The site on this DUF4275 family protein from Capnocytophaga posed a mixed chemical problem. An exposed strand edge offered backbone hydrogen bonds, while the surface around it interspersed aromatic and aliphatic side chains with charged ones. A binder had to pair with that edge and accommodate both kinds of neighbour.

Target sequence: MAKKKRTWTSLRTEIAQLVVQLQISSEDFRPLGIDEWKVVETQIYKTFCKHQRGRYYWLWEDFSQEVVAFVPPHNPENYLTELIDAQEEIFFIFTESQNDKFWFYEGRITPVLSLIGELRHYDEFYFVSKKYEWLIAINHHDALIATGSKTEALKSIIS

Starting 64-residue minibinder: MPDEDGFLVEITPLPDDNVFAVRVLDFESGEPSPFIVVAPSMSAAFDLIAERIKEVREERRRRR

Here is the predicted structure of the unmutated complex.
């Protein structure tokens, strides 16, 4: 049975509620401020996308580099700890498909997996190196999509 | 193999033609899938991938 949310509840509000319910520390996962997320967004478009526009609601649609994807039988988020080092600080982008909104966060991957599991049915996720060396997405097809330096890592975990 | 119904996909942009080359690997066979197509967008590519995966899963269900 698909999990549904009321259309007037924002994704940012739902994330905040889930962070409390799942007891995710702000040391492990926290929102970016307004001056921070604009810089991150600009760098993502510059590094990974064909078009240098300020936003695109399906970033994976606009990737300019080679892409490797993996469509698992279920729970694509369970592969993220094999791709992303547990100690690495990264950017998270959570997308609200109905509102064309990107919400930017930073932190570590392992504590956030339960949050991703609660949201994955209707939301898309991006995980980005703070050095902009790689980007991993989970899109609305439940595909794990890698571009940049993690394309070979993704191939390796399923070989 | 970690997944019985998992599918690896390689997508290579062909910027001169403004299309994408899509190659789907079927790990059950141990060989590269013969499914190689050209798509005009990433969204179209994933639609074609989804159709192929549905076909393979239906075929596997009939065998099992």

In the starting design, binder F7, V9 and I11 on the first strand formed backbone hydrogen bonds with target V71, A69 and V67, and the binder's helix lay against the region around target W60 and E61. Each variant carried one binder substitution and was compared with the incumbent, the best design up to that point. All structures, and every gain, loss or tie described here, were computed rather than measured.

## Variant 1: F20W

Binder F20, on the second strand, only grazed target K50. Its replacement by tryptophan gave a better predicted binder, which became the incumbent. W20 packed against target K50, F63 and S64, suggesting that the larger indole ring spanned a gap that phenylalanine had left open.

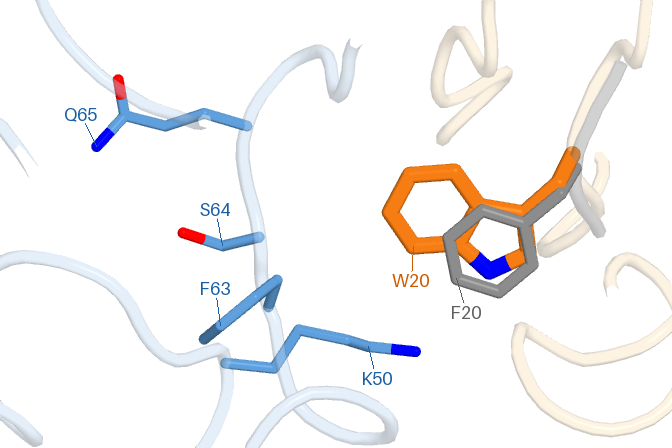
F20W beside target K50, F63, S64 and Q65, with the old side chain in gray, the new one in orange and the target's residues in blue. These views use one predicted model apiece and draw its polar contacts as dashes; a bond that most other predictions lack is treated as absent in the text.

## Variant 2: S43L

Binder S43, in the helix, packed against target E61 and hydrogen-bonded to it. With leucine there, predicted affinity was essentially unchanged, and serine was kept. L43 contacted target W60 and E61, but the hydrogen bond disappeared, as did the contact of binder F46 with target H141. The gains and losses may have cancelled.

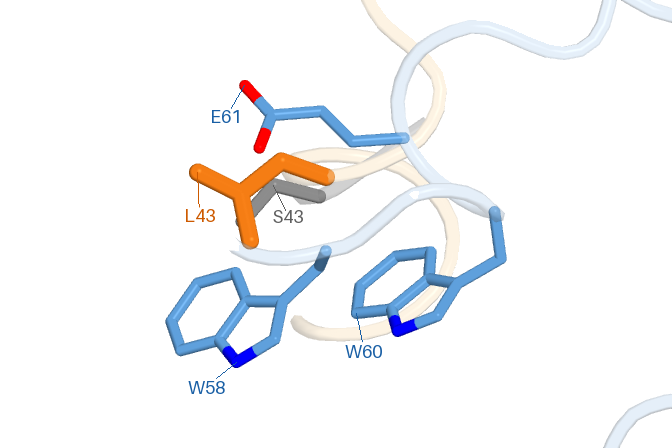
S43L with target W58, W60 and E61.

## Variant 3: E10T

On the first strand, binder E10 lay against target K155 and formed a salt bridge with it. The threonine variant outperformed the incumbent in silico and replaced it. T10 packed on target E66, while binder T12 gained a hydrogen bond to E66, binder E4 one to target Y79, and binder D5 a contact with target P73. Threonine favors strands and removes a negative charge near E66, which plausibly outweighed the salt bridge.

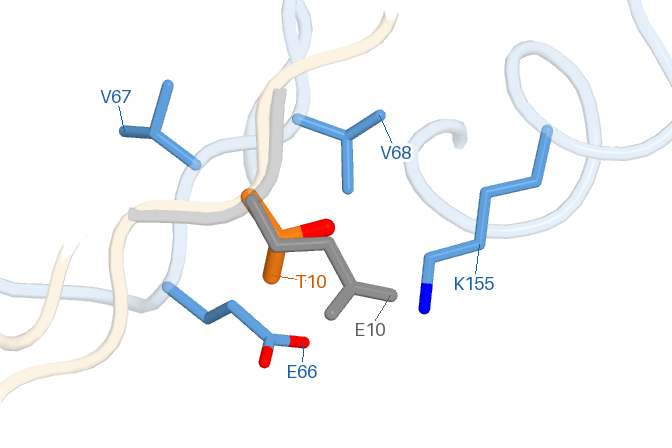
E10T with target E66, V67, V68 and K155.

## Variant 4: T10I

Binder T10, resting on target E66, was next changed to isoleucine. The variant was inferior by the score and was discarded. I10 touched both E66 and target K155, but the E4–Y79 hydrogen bond and the packing of binder V9 on target A69 were lost. Both residues are beta-branched, so threonine's advantage probably lay in its smaller size or its hydroxyl, given the charged surroundings.

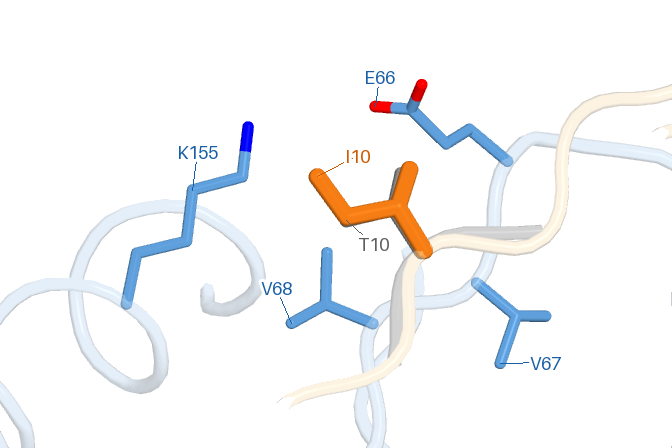
T10I with target E66, V67, V68 and K155.

## Variant 5: M42R

Binder M42, in the helix, packed against target W60, E61 and V67. Arginine made this a far poorer predicted binder, and methionine stayed. The complex could not be modelled with confidence, so no new contacts could be assigned. Despite the nearby glutamate, placing a charge against tryptophan and valine was probably too costly.

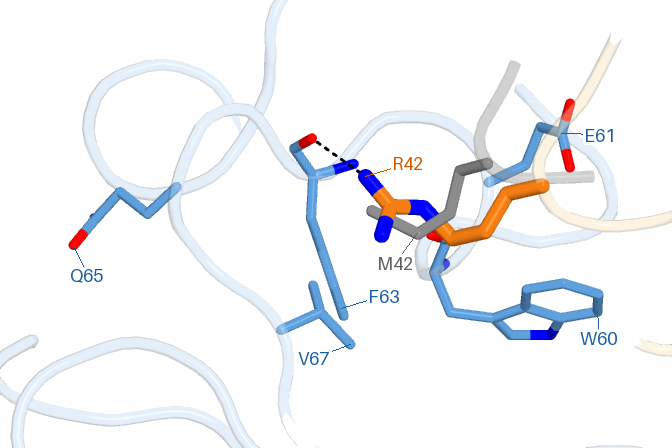
M42R with target W60, E61, F63, Q65 and V67.

## Variant 6: A50I

Binder A50, also helical, made only marginal contact with target H141. The isoleucine variant underperformed in silico and was set aside. I50 did pack on H141, and binder L8 and F27 gained contacts with target V68 and F70, respectively, although the E4–Y79 bond was lost. The added packing did not explain the decline; isoleucine's weaker preference for helices may have contributed.

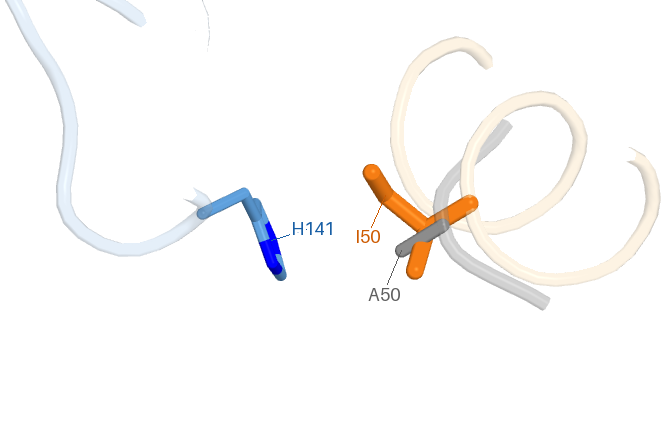
A50I with target H141.

## Variant 7: F46V

From the helix, binder F46 reached target W60, A69, H141, A143 and I145. Predicted affinity was much lower with valine, so phenylalanine was retained. V46 touched only W60, and binder E4, D5 and V9 also lost contacts. The short side chain apparently left a largely hydrophobic pocket unfilled.

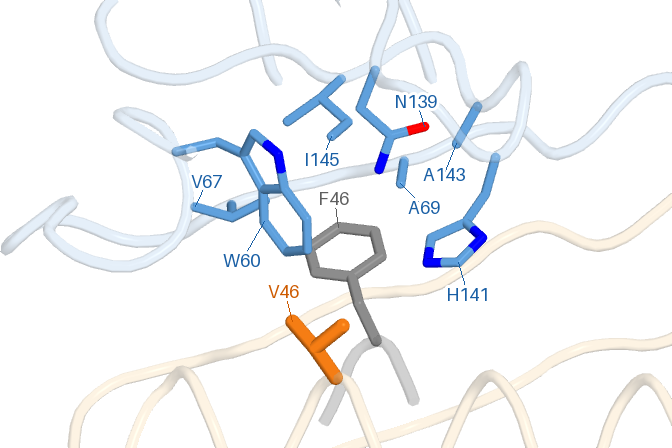
F46V with target W60, V67, A69, N139, H141, A143 and I145.

## Variant 8: L8M

In the incumbent, binder L8 on the first strand lightly brushed target V68, A69, F70 and S159. Methionine yielded a poorer predicted binder and was not adopted. M8 packed on target K155 and I158, while binder E4 and D5 lost their contacts with target Y79 and P73. The flexible, unbranched chain may have fitted less well than compact leucine.

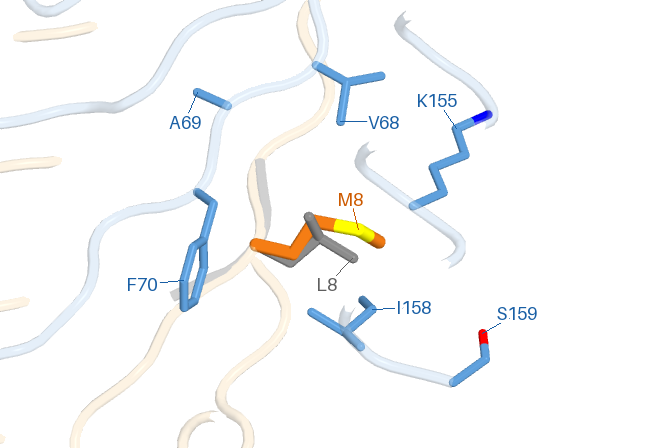
L8M with target V68, A69, F70, K155, I158 and S159.

## Variant 9: L8H

The same lightly engaged leucine was then replaced by histidine. This variant was markedly inferior by the score, and L8 remained. H8 packed on target V68, K155 and I158; binder S43 exchanged packing on target E61 for a backbone hydrogen bond, and the E4–Y79 bond was lost. A polar ring probably suited this mostly nonpolar patch even less than methionine had.

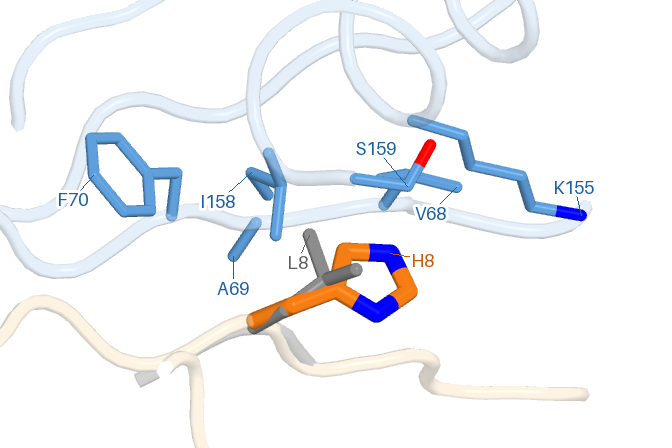
L8H with target V68, A69, F70, K155, I158 and S159.

## Variant 10: M1Y

Binder M1, at the N-terminus, scarcely touched target I158 and S159. With tyrosine, the design underperformed heavily in silico and was dropped. Y1 made no persistent target contact, and the E4–Y79 bond was absent. These small changes did not account for so large a decline.

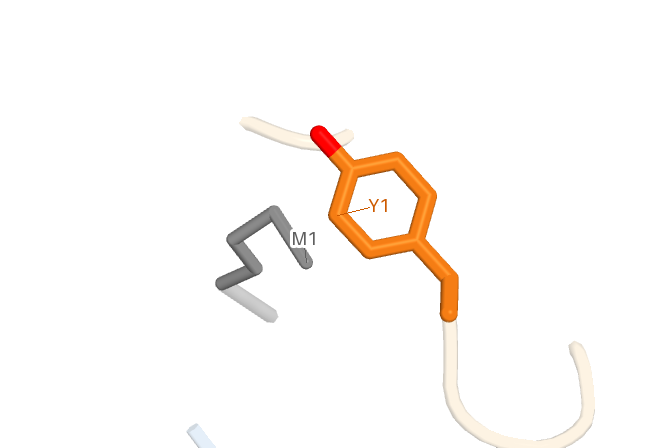
M1Y, with the old binder laid onto the new pose and no target residue close enough to draw.

## Variant 11: W20V

Binder W20, which in the incumbent packed on target S64, was changed to valine. Predicted affinity fell sharply, and tryptophan was kept. V20 had no lasting contact with the target. Binder D3, D17 and F27 gained contacts, but the E4–Y79 bond, binder I11's packing on target V67 and the T12–E66 bond were lost. Together with F20W, this suggested that reaching the target loop required a large side chain.

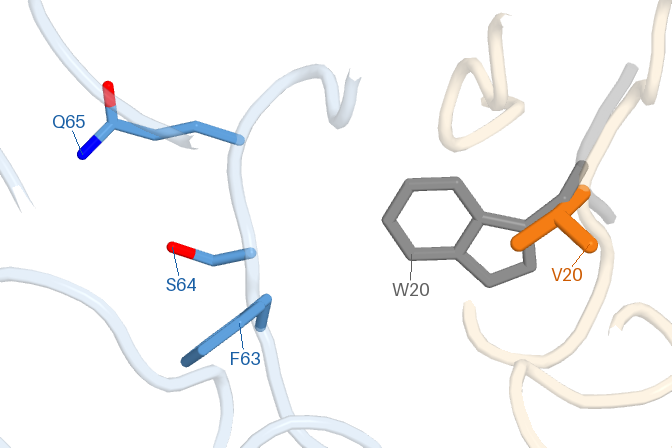
W20V with target F63, S64 and Q65.

## Variant 12: P13V

Binder P13, on the first strand, packed against target Q65 and E66. The valine variant was a much poorer predicted binder and was not carried forward. V13 only skimmed Q65. Binder E4, D5 and T10 lost contacts, while D3, F27 and D47 gained others. Proline's rigid ring may have held this part of the strand against the target loop.

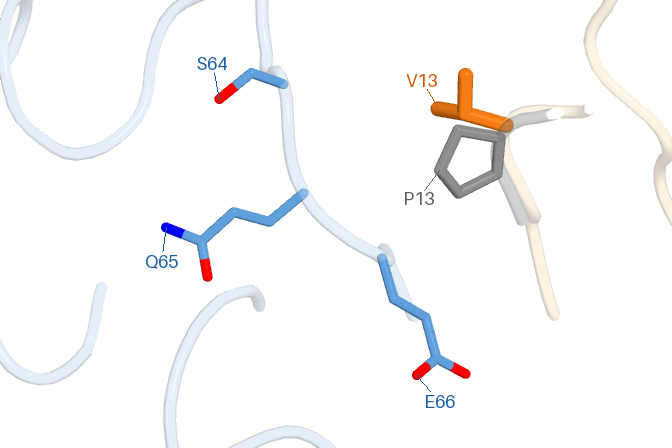
P13V with target S64, Q65 and E66.

## Variant 13: E4D

Binder E4, in the N-terminal loop, packed on target F70 and Y79 and hydrogen-bonded to Y79. Aspartate proved inferior by the score, leaving the incumbent in place. D4 held no stable target contact. Because the charge was conserved, the likely cause was the shorter reach of its side chain.

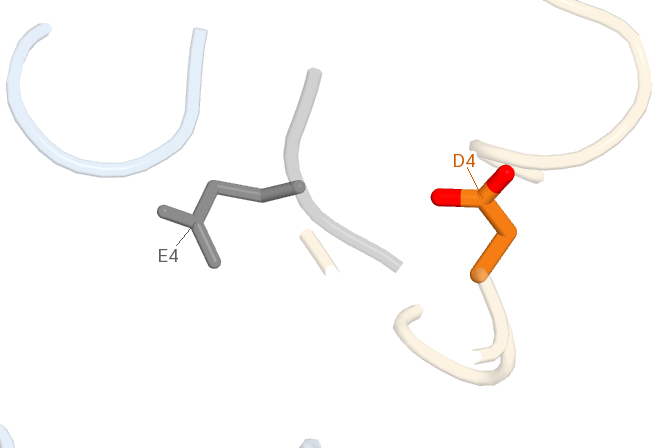
E4D, with the old binder laid onto the new pose and no target residue near enough to show.

## Variant 14: E28R

Binder E28, a loop residue, was in faint contact with target P73. Reversing its charge with arginine lowered predicted affinity greatly, so glutamate stayed. R28 did not settle on the target, and binder E4 and D5 lost their contacts with target Y79 and P73. An indirect disturbance of the N-terminal loop was possible, but the contacts left the size of the effect unexplained.

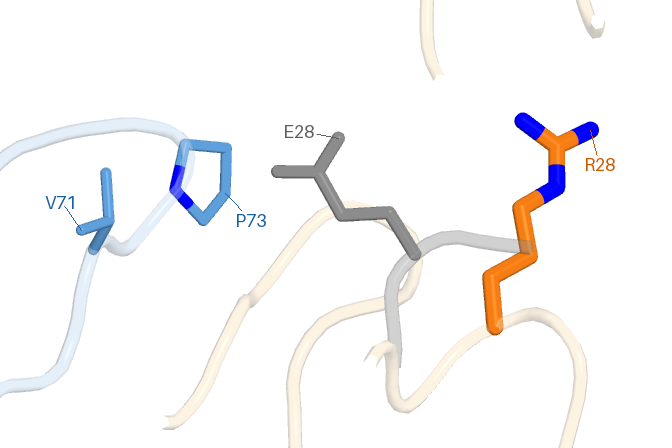
E28R with target V71 and P73.

## Variant 15: I49A

Binder I49, in the helix, had no consistent contact with the target. The alanine variant was superior by the score and became the incumbent. A49 likewise stayed clear of the target, but binder W20, F27 and M42 gained packing on target Q65, F70 and F63, respectively. The E4–Y79 bond was lost, as was the packing of binder I11 on target V67 and binder P13 on target Q65. The benefit was presumably indirect, perhaps because small, helix-favoring alanine let the binder settle differently.

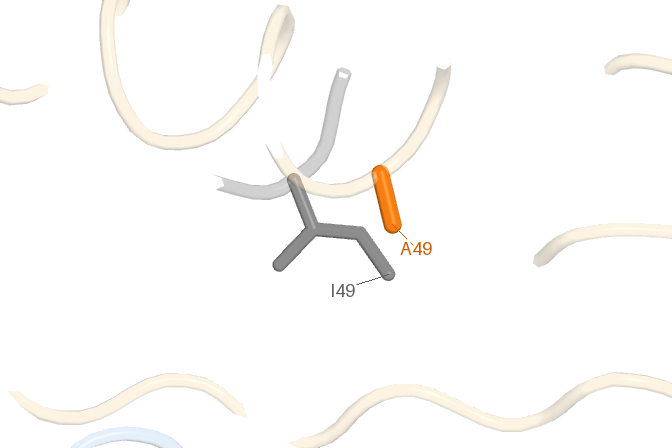
I49A, with no target residue close enough to draw.

## Variant 16: F27L

Binder F27, in a loop, packed on target F70 and I158. The leucine variant performed about equally in silico, and phenylalanine was kept. L27 contacted the same residues, suggesting that this position needed hydrophobic bulk more than an aromatic ring.

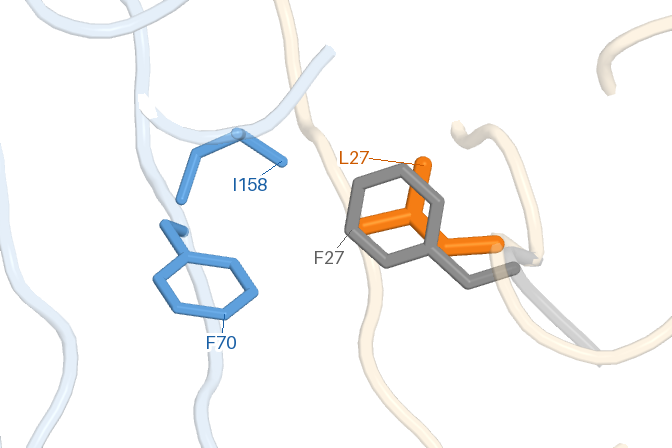
F27L with target F70 and I158.

## The final design and the target's preferences

The best design overall was E10T/F20W/I49A, a far better predicted binder than the start, with a confidently modelled interface.

Final sequence: MPDEDGFLVTITPLPDDNVWAVRVLDFESGEPSPFIVVAPSMSAAFDLAAERIKEVREERRRRR

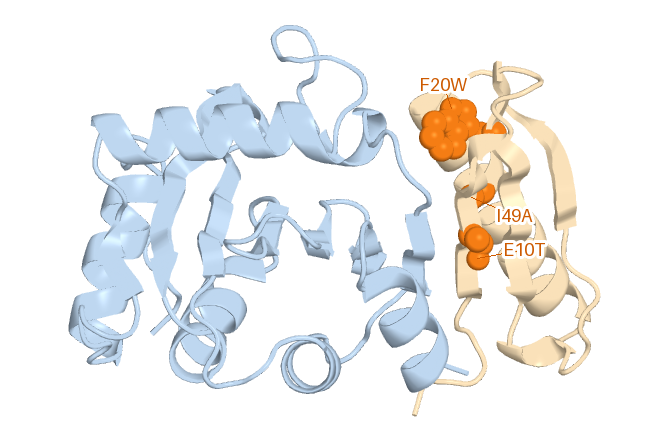
The final complex, with the target in pale blue, the binder in pale orange and the side chains that differ from the start as orange spheres.

The predictions favored a binder that paired F7, V9 and I11 with the backbone of target V71, A69 and V67. Along that strand, they favored leucine at position 8 near target I158, small polar threonine at 10 beside target E66, and proline at 13. Hydrophobic side chains surrounded this pairing: binder W20 on the target loop at S64 and Q65, M42 against target F63 and V67, F46 against target W60, V67 and I145, and phenylalanine or leucine at 27 against target F70 and I158. Binder position 43 tolerated serine or leucine, and alanine was preferred to isoleucine at both 49 and 50.

The predictions argued against shrinking binder position 20 or 46, placing arginine at 42, or putting a polar ring at 8. They also disfavored M1Y, E4D and E28R, so peripheral residues could not be assumed free to vary. Extra contacts or a salt bridge did not by themselves raise predicted affinity; the target appeared to favor side chains whose size and polarity matched their surroundings.